Reshaping a minibinder for a Vibrio N-acetyltransferase family protein

The surface that the binder covers is a stretch of beta sheet and its neighboring loops, with aromatic and aliphatic side chains in the middle and polar ones at the rim. It belongs to an N-acetyltransferase family protein from Vibrio, and the sequence may represent just one domain.

Target: SLFSSTTKYQLYVATENGVLLGFACSQQYRAISAFDDTVEVTVYLAQEAKGKGLGSKLYTQLFSSIRAYGVHRVLSGVALPNDASVALHKRFGFREVGVFNEYAKKHGQYISSVWLEKAFNVESAL

Starting binder, 63 residues: SNIVRELRKVADVELVERDGRKRIHVTPVRGRNGDESEAGLREVLREVVAALKETIERQDRER

Structure prediction before any mutation:
């Protein structure tokens, strides 16, 4: 399959009544073999879907699905402000690494992101 | 919506109805008729994710 469930790169989507509520995915961090054991993850929710536990459900499925494929570290960049997403990531064992200030531009406005890291497949990370 | 139709070109998307209530069915994205090389698969995933973000942002603006 194109997005085989047998890889570390997966996408879960949630819909309701034909409306996209959110998604979570794992993607290649960099196309350089030194980073092959690191994935970048994203969770993204529609406004109406926030605050209902959907982000947790998506990440639970995603992390369960990729656990067997040699993922060592997981990175996530969260556009600020987004306290709910930061809290979600911390509940899944991510820790803040740092903030890139105004490094992206969207709709005419500069956007900062906080970056977080999770040690994965790991009894040693506890 | 247009994004569900585009997603179905590269993934299985299902909505499940139970006990008279609709439930969200979260489904792994699977290829249908795409490039099977790993680089091709990763490129399609990147494009789909970008499209999903745009769809959500459009929906949020229309509310």
């Amino acid at each position: 399959s194109l997005f085989s469930s047998t890889t570390k790169y997966q996408l879960y989507v949630a819909t309701e009544n034909g409306v996209l509520l959110g998604f979570a995915c794992s993607q290649q961090y960099r196309a350089i073999s030194a980073f092959d054991d690191t994935v970048e993850v994203t969770v993204y929710l529609a406004q109406e879907a926030k605050g209902k536990g959907l982000g947790s459900k998506l990440y639970t499925q995603l992390f369960s699905s990729i656990r067997a494929y040699g993922v060592h570290r997981v990175l996530s960049g969260v556009a600020l402000p987004n306290d709910a997403s930061v809290a979600l990531h911390k509940r899944f064992g991510f820790r803040e690494v740092g903030v890139f200030n105004e490094y992206a531009k969207k709709h005419g406005q500069y956007i900062s992101s906080v970056w977080l890291e999770k040690a994965f497949n790991v009894e040693s990370a506890l | 919506s247009n994004i569900v139709r585009e997603l179905r070109k590269v993934a299985d998307v299902e909505l499940v109805e139970r006990d008279g209530r609709k439930r969200i069915h979260v489904t792994p994205v699977r290829g249908r008729n795409g490039d099977e090389s790993e680089a091709g698969l990763r490129e399609v995933l990147r494009e789909v994710v970008a499209a999903l973000k745009e769809t959500i942002e459009r929906q949020d603006r229309e509310r």

All structures and effects on binding here are computed, not measured. Each step makes one or more swaps in the binder and is compared with the running best, initially the starting design.

1. Is Arg61→Gln predicted to enhance binding? No, binding is essentially unaltered. Neither side chain, near the end of the binder's second helix, holds a steady contact with the target, so the charge seems to matter little. The starting design remains the running best.

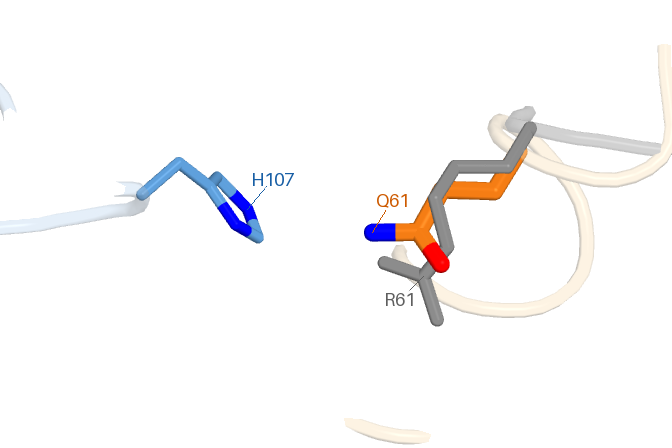
Arg61→Gln near target His107, with the old side chain gray, the new one orange and the target blue. The close-ups each come from a single predicted structure, whose polar contacts are dashed; some don't hold up in repeat predictions, and the text doesn't count them.

2. Is Arg23→Ala/Leu41→Arg expected to be beneficial, detrimental or neutral? Beneficial, and both swaps carry forward. The binder shifts, and Ala23 in its second strand forms a backbone hydrogen bond with target Thr15, where arginine had no lasting contact. In the second helix, Leu41 grazed target Phe3, while Arg41 holds nothing steadily. A small residue may let the strands approach, but neither swap is isolated.

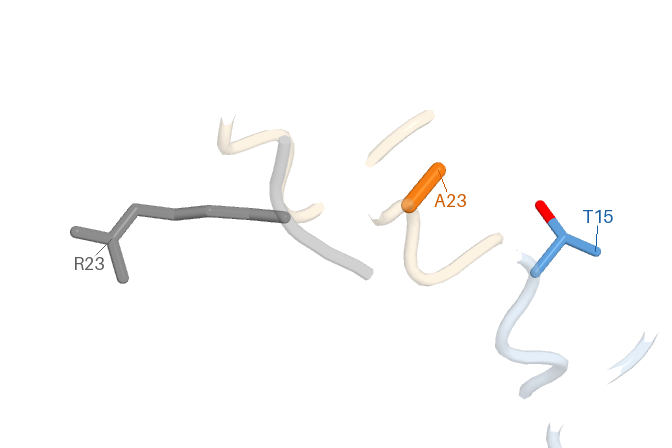
Arg23→Ala beside target Thr15, with the old binder laid onto the new pose.

3. Does Thr27→Ile give a predicted gain, a loss or neither? A large gain, making this the running best. Just past the second strand, position 27 keeps its backbone hydrogen bond to target Leu11 and now also packs against target Leu11 and Val13. Replacing a hydroxyl with hydrocarbon plausibly suits these greasy neighbors. Binder Ile3 also gains contacts with target Gly18 and Leu20.

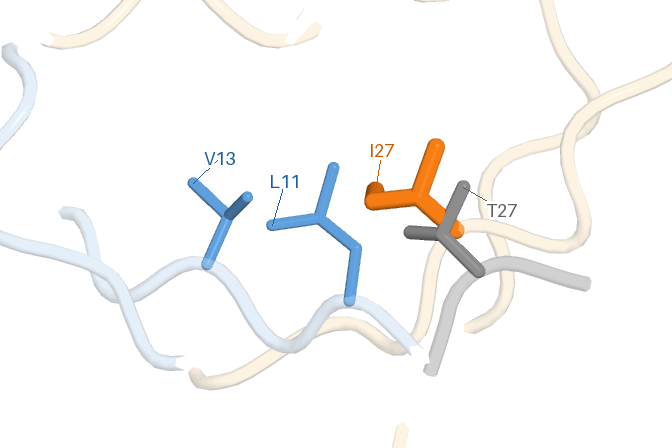
Thr27→Ile with target Leu11 and Val13.

4. Does Val26→Lys render the binder less effective in the prediction? Yes, far less, and it is set aside. Both side chains lie against target Tyr12 from the second strand, so the local contacts do not explain the drop. Elsewhere, binder Ile3 loses target Thr15 and Gly18, and binder Val16 loses target Tyr12.

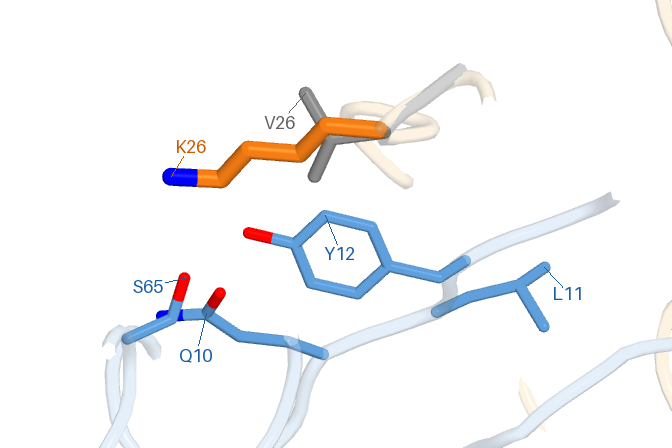
Val26→Lys with target Gln10, Leu11, Tyr12 and Ser65.

5. Does Leu52→Arg/Glu57→Asp enhance computed binding? No, it greatly reduces it, and the pair is discarded. In the second helix, Leu52 nestled among target Leu11, Leu20 and Phe23. In a shifted pose, arginine leaves both leucines and lies against target Phe23 and Tyr44, near the like charge of target Lys106. The shorter Asp57 loses the hydrogen bond to target Tyr44. Either change could be costly.

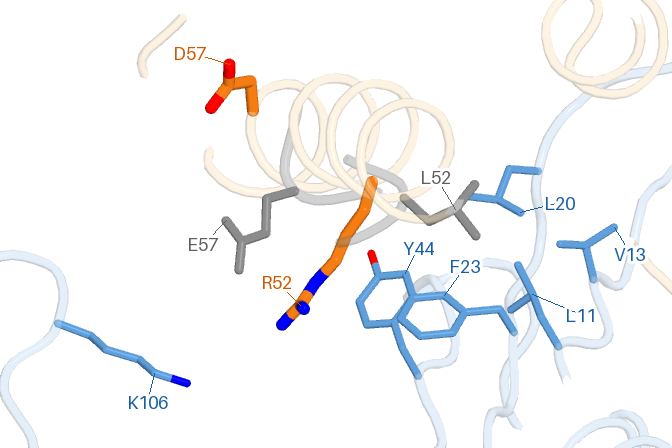
Leu52→Arg/Glu57→Asp with target Leu11, Val13, Leu20, Phe23, Tyr44 and Lys106.

6. Is the modelled effect of Ile3→His/Lys53→Tyr helpful, harmful or neutral? Very harmful, so neither swap stays. Ile3, in the first helix, packed on target Thr15 and Leu20 and bonded to the backbone of target Gly18; the more polar histidine keeps none of this. Tyr53, in the second helix, retains target Tyr44 but loses target Phe23. Lost hydrophobic packing is a likely cause, though the blame cannot be divided.

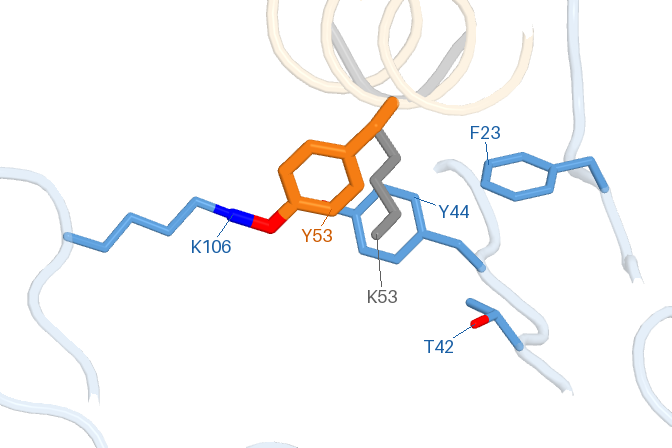
Lys53→Tyr with target Phe23, Thr42, Tyr44 and Lys106.

7. Is His25→Ala a gain, a loss or neutral for predicted binding? A large loss, and histidine stays. The backbone hydrogen bond from this second-strand position to target Val13 survives, but binder Val16 and Ile24 both slip off target Tyr12. Histidine may help hold the binder's strands in place, a role its direct contacts would not reveal.

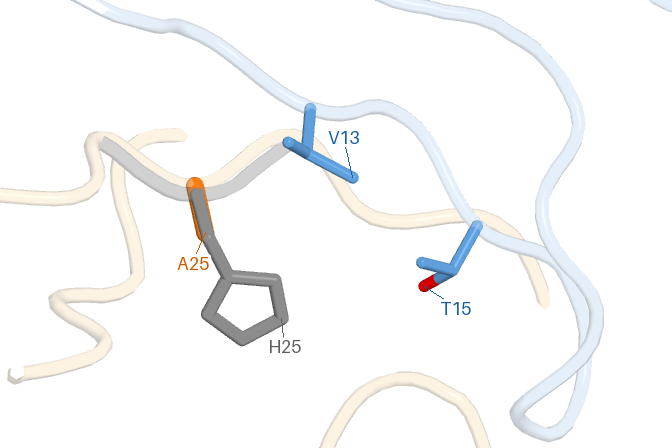
His25→Ala with target Val13 and Thr15.

8. Is Ile24→Glu/Gln59→Arg expected to make the binder less effective? Yes, much less, and the pair is dropped. Ile24 reached from the second strand to target Tyr12, Ala14 and Leu58, whereas glutamate only brushes target Thr15 as the binder moves. Arg59, in the second helix, keeps the hydrogen bond to the backbone of target Leu20 and adds a salt bridge to target Glu48. A carboxylate probably fits that nonpolar patch poorly, although it is not tested alone.

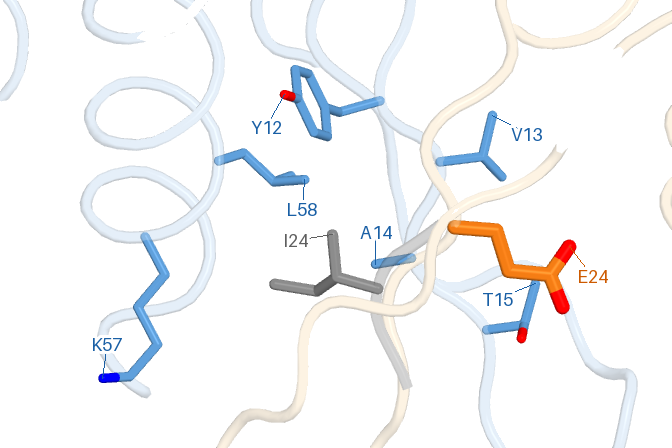
Ile24→Glu with target Tyr12, Val13, Ala14, Thr15, Lys57 and Leu58.

9. Does Arg46→Gln/Lys53→Glu improve predicted binding? No, it is about unchanged, as the running best stays in place. Both sites are in the second helix. Position 46 skims target Gln27 either way, and Glu53 packs on target Phe23 and Tyr44 as lysine did. This suggests that the flexible carbon stem at 53 matters more than its charge.

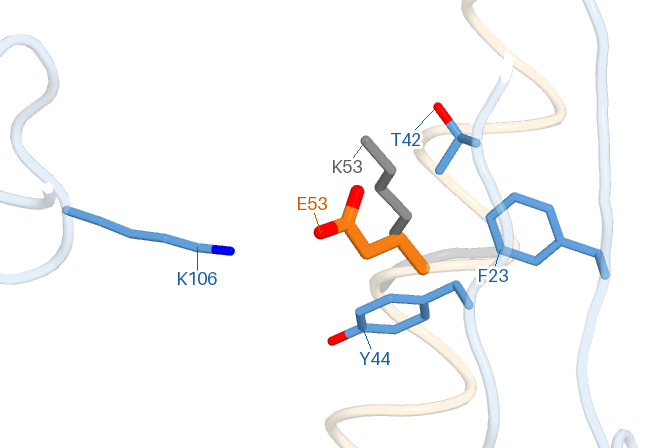
Lys53→Glu with target Phe23, Thr42, Tyr44 and Lys106.

10. Does Lys22→Arg come out beneficial, detrimental or neutral in the model? Neutral, so lysine remains. Arginine keeps this second-strand position against target Glu16, adding a salt bridge to it and packing on target Leu21. It also approaches target Lys52, whose positive charge may cancel the benefit.

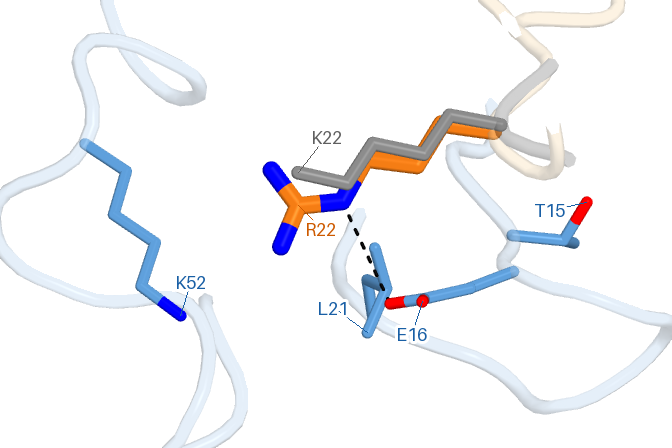
Lys22→Arg with target Thr15, Glu16, Leu21 and Lys52.

11. Does Ala23→Ile/Val26→Ala bring a computed gain, a loss or neither? A loss, and it is not kept. Ile23 meets target Lys57 and gives up its backbone bond to target Thr15, while Ala26 trades target Tyr12 for target Leu11. Binder Lys22 and Ile24 now pair with target Thr15 and Val13, so the strand has slipped by one residue. Either swap might favor this new register.

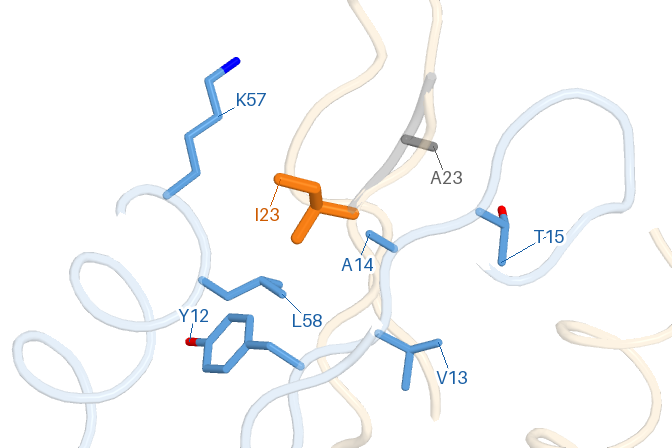
Ala23→Ile with target Tyr12, Val13, Ala14, Thr15, Lys57 and Leu58.

12. Does Ser1→Leu weaken the binder's predicted hold? No, it is about equally effective, and serine stays. Either residue at the chain's tip only grazes target Gly18 and Val19, leaving leucine little to bury itself against.

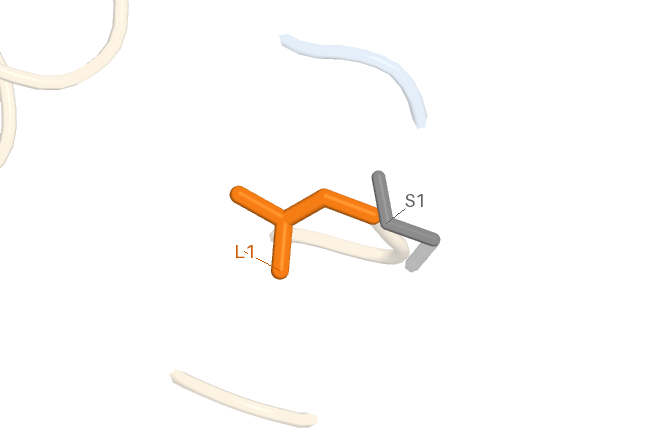
Ser1→Leu, with no target residue close enough to be drawn.

13. Is binding expected to strengthen with Arg21→Ala/Lys22→Arg? No, it stays much the same, and neither swap is adopted. In the loop before the second strand, Ala21 loses packing on target Asn17 but keeps the backbone hydrogen bond to it. Arg22 repeats its contacts from step 10. Since that swap was neutral alone, the side chain at 21 appears dispensable.

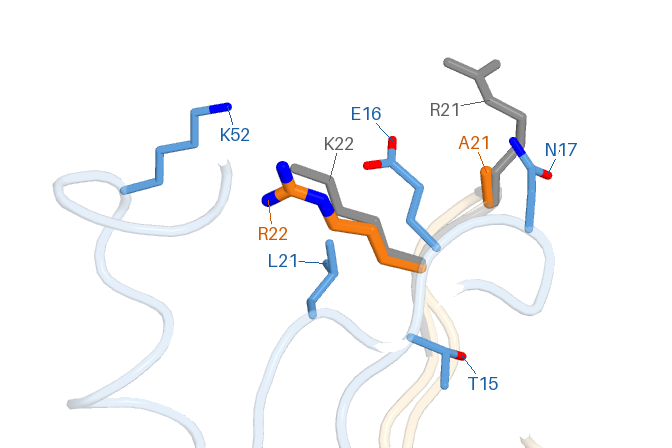
Arg21→Ala/Lys22→Arg with target Thr15, Glu16, Asn17, Leu21 and Lys52.

14. Is Ala23→Tyr/Arg41→Leu predicted to help, hurt or do neither? It hurts, so the running best stands. Tyr23 packs on target Ala14 and Leu54, but the backbone bond to target Thr15 again passes to binder Lys22. Arg41 just touches target Phe3 in the running best, and leucine loses even that. Bulk at 23 may disturb strand pairing, though position 41 could contribute.

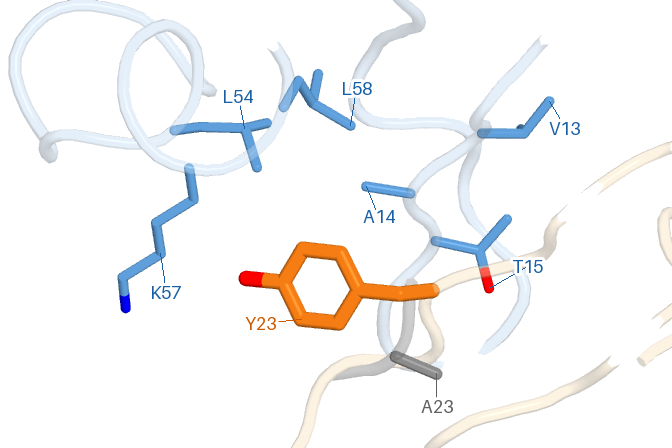
Ala23→Tyr with target Val13, Ala14, Thr15, Leu54, Lys57 and Leu58.

15. Is Arg41→Asn a modelled gain, a loss or neutral? A loss, and arginine stays. Only the faint contact with target Phe3 disappears locally, too little to explain the result, although asparagine is generally less suited to a helix. Position 41 may therefore have mattered in steps 2 and 14.

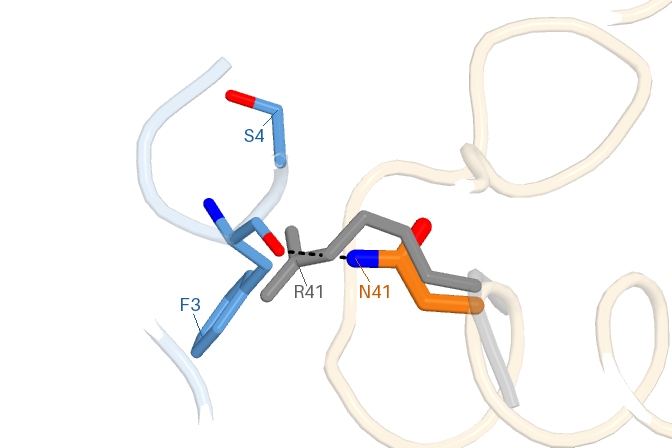
Arg41→Asn with target Phe3 and Ser4.

16. Does Arg42→Ser/Val49→Tyr leave the binder less effective, as computed? Yes, and the pair is set aside. In the second helix, Arg42 lay along target Tyr9 and Gln28, while the short serine scarcely reaches the latter. Tyr49 keeps valine's contacts with target Phe23 and Cys25 and adds target Thr42. Lost reach at 42 or crowding at 49 could be responsible.

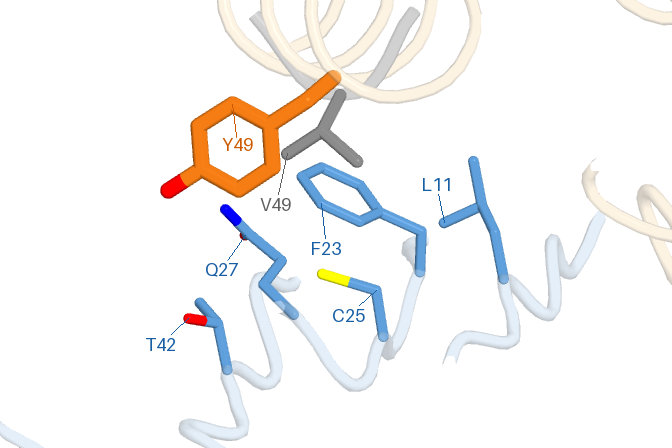
Val49→Tyr with target Leu11, Phe23, Cys25, Gln27 and Thr42.

17. Does Leu52→Phe enhance predicted binding? No, it reduces it, so leucine is retained. The ring keeps target Leu11, Leu20 and Phe23 and reaches target Val13. However, binder Leu7 loses target Val13, and binder Ile56 loses target Leu45. The larger side chain may displace its neighbors.

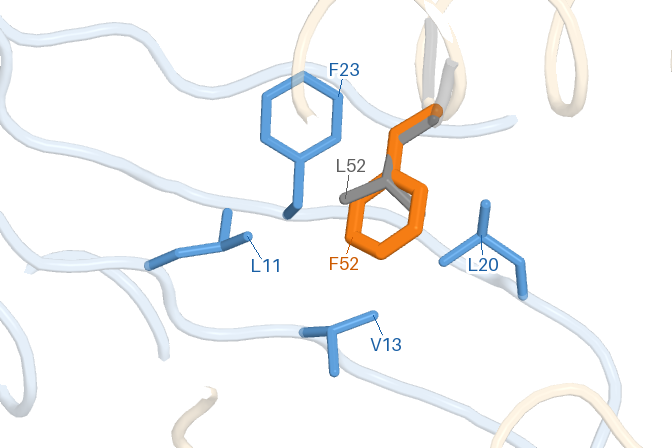
Leu52→Phe with target Leu11, Val13, Leu20 and Phe23.

18. Is Asn2→His/Val26→Lys beneficial, detrimental or neutral in the prediction? Beneficial, and it becomes the running best. Near the chain's start, His2 packs on target Gly18, which asparagine hardly touched. Lys26 rests on target Tyr12 as valine did, and binder Ile24 adds target Lys57. Lys26 alone fared far worse in step 4, so His2 makes the difference here, perhaps by steadying the binder's N-terminus. Its effect without Lys26 is unknown.

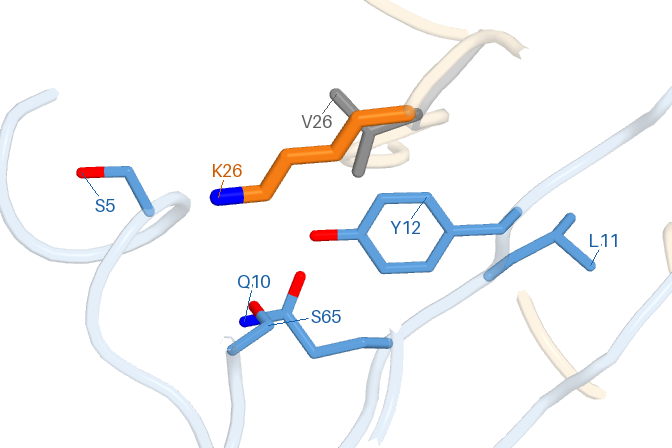
Val26→Lys with target Ser5, Gln10, Leu11, Tyr12 and Ser65.

The overall best is the design from step 18, carrying Asn2→His/Arg23→Ala/Val26→Lys/Thr27→Ile/Leu41→Arg. It is predicted to bind far better than the start, with a confidently modelled interface.

Final binder: SHIVRELRKVADVELVERDGRKAIHKIPVRGRNGDESEAGRREVLREVVAALKETIERQDRER

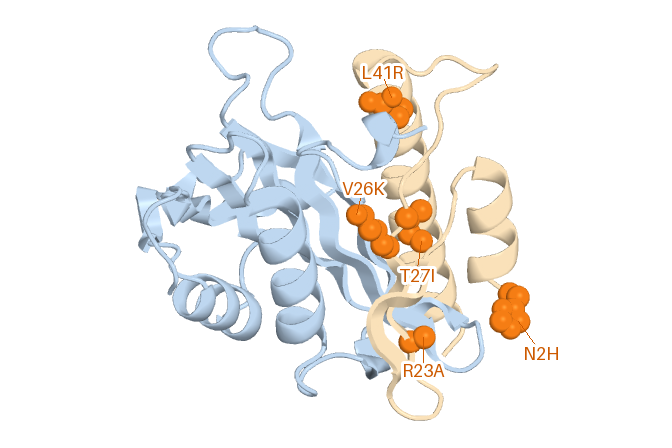
The final complex, with the target pale blue, the binder pale orange and the side chains that differ from the start as orange spheres.

For this target, the predictions favor a binder strand paired with the backbone of target Leu11, Val13 and Thr15. Along it they favor small Ala23, nonpolar Ile24 against target Tyr12, Ala14 and Leu58, His25, and, most clearly, Ile27 against target Leu11 and Val13. Near the N-terminus, they favor binder Ile3 on target Leu20, and Lys26 only in the company of His2.

On the binder's second helix, the favored designs keep aliphatic Leu45, Val49, Leu52 and Ile56 over target Leu11, Leu20 and Phe23, with long polar Arg41, Arg42 and Glu57 at the rim. Binder positions 1, 21, 22, 46 and 61 tolerate the swaps tried, as does glutamate at 53. The predictions disfavor phenylalanine at 52, alanine at 25 and asparagine at 41. On the weaker evidence of paired swaps, they also disfavor bulk at 23 or 49, charge at 24 or 52, and histidine at 3.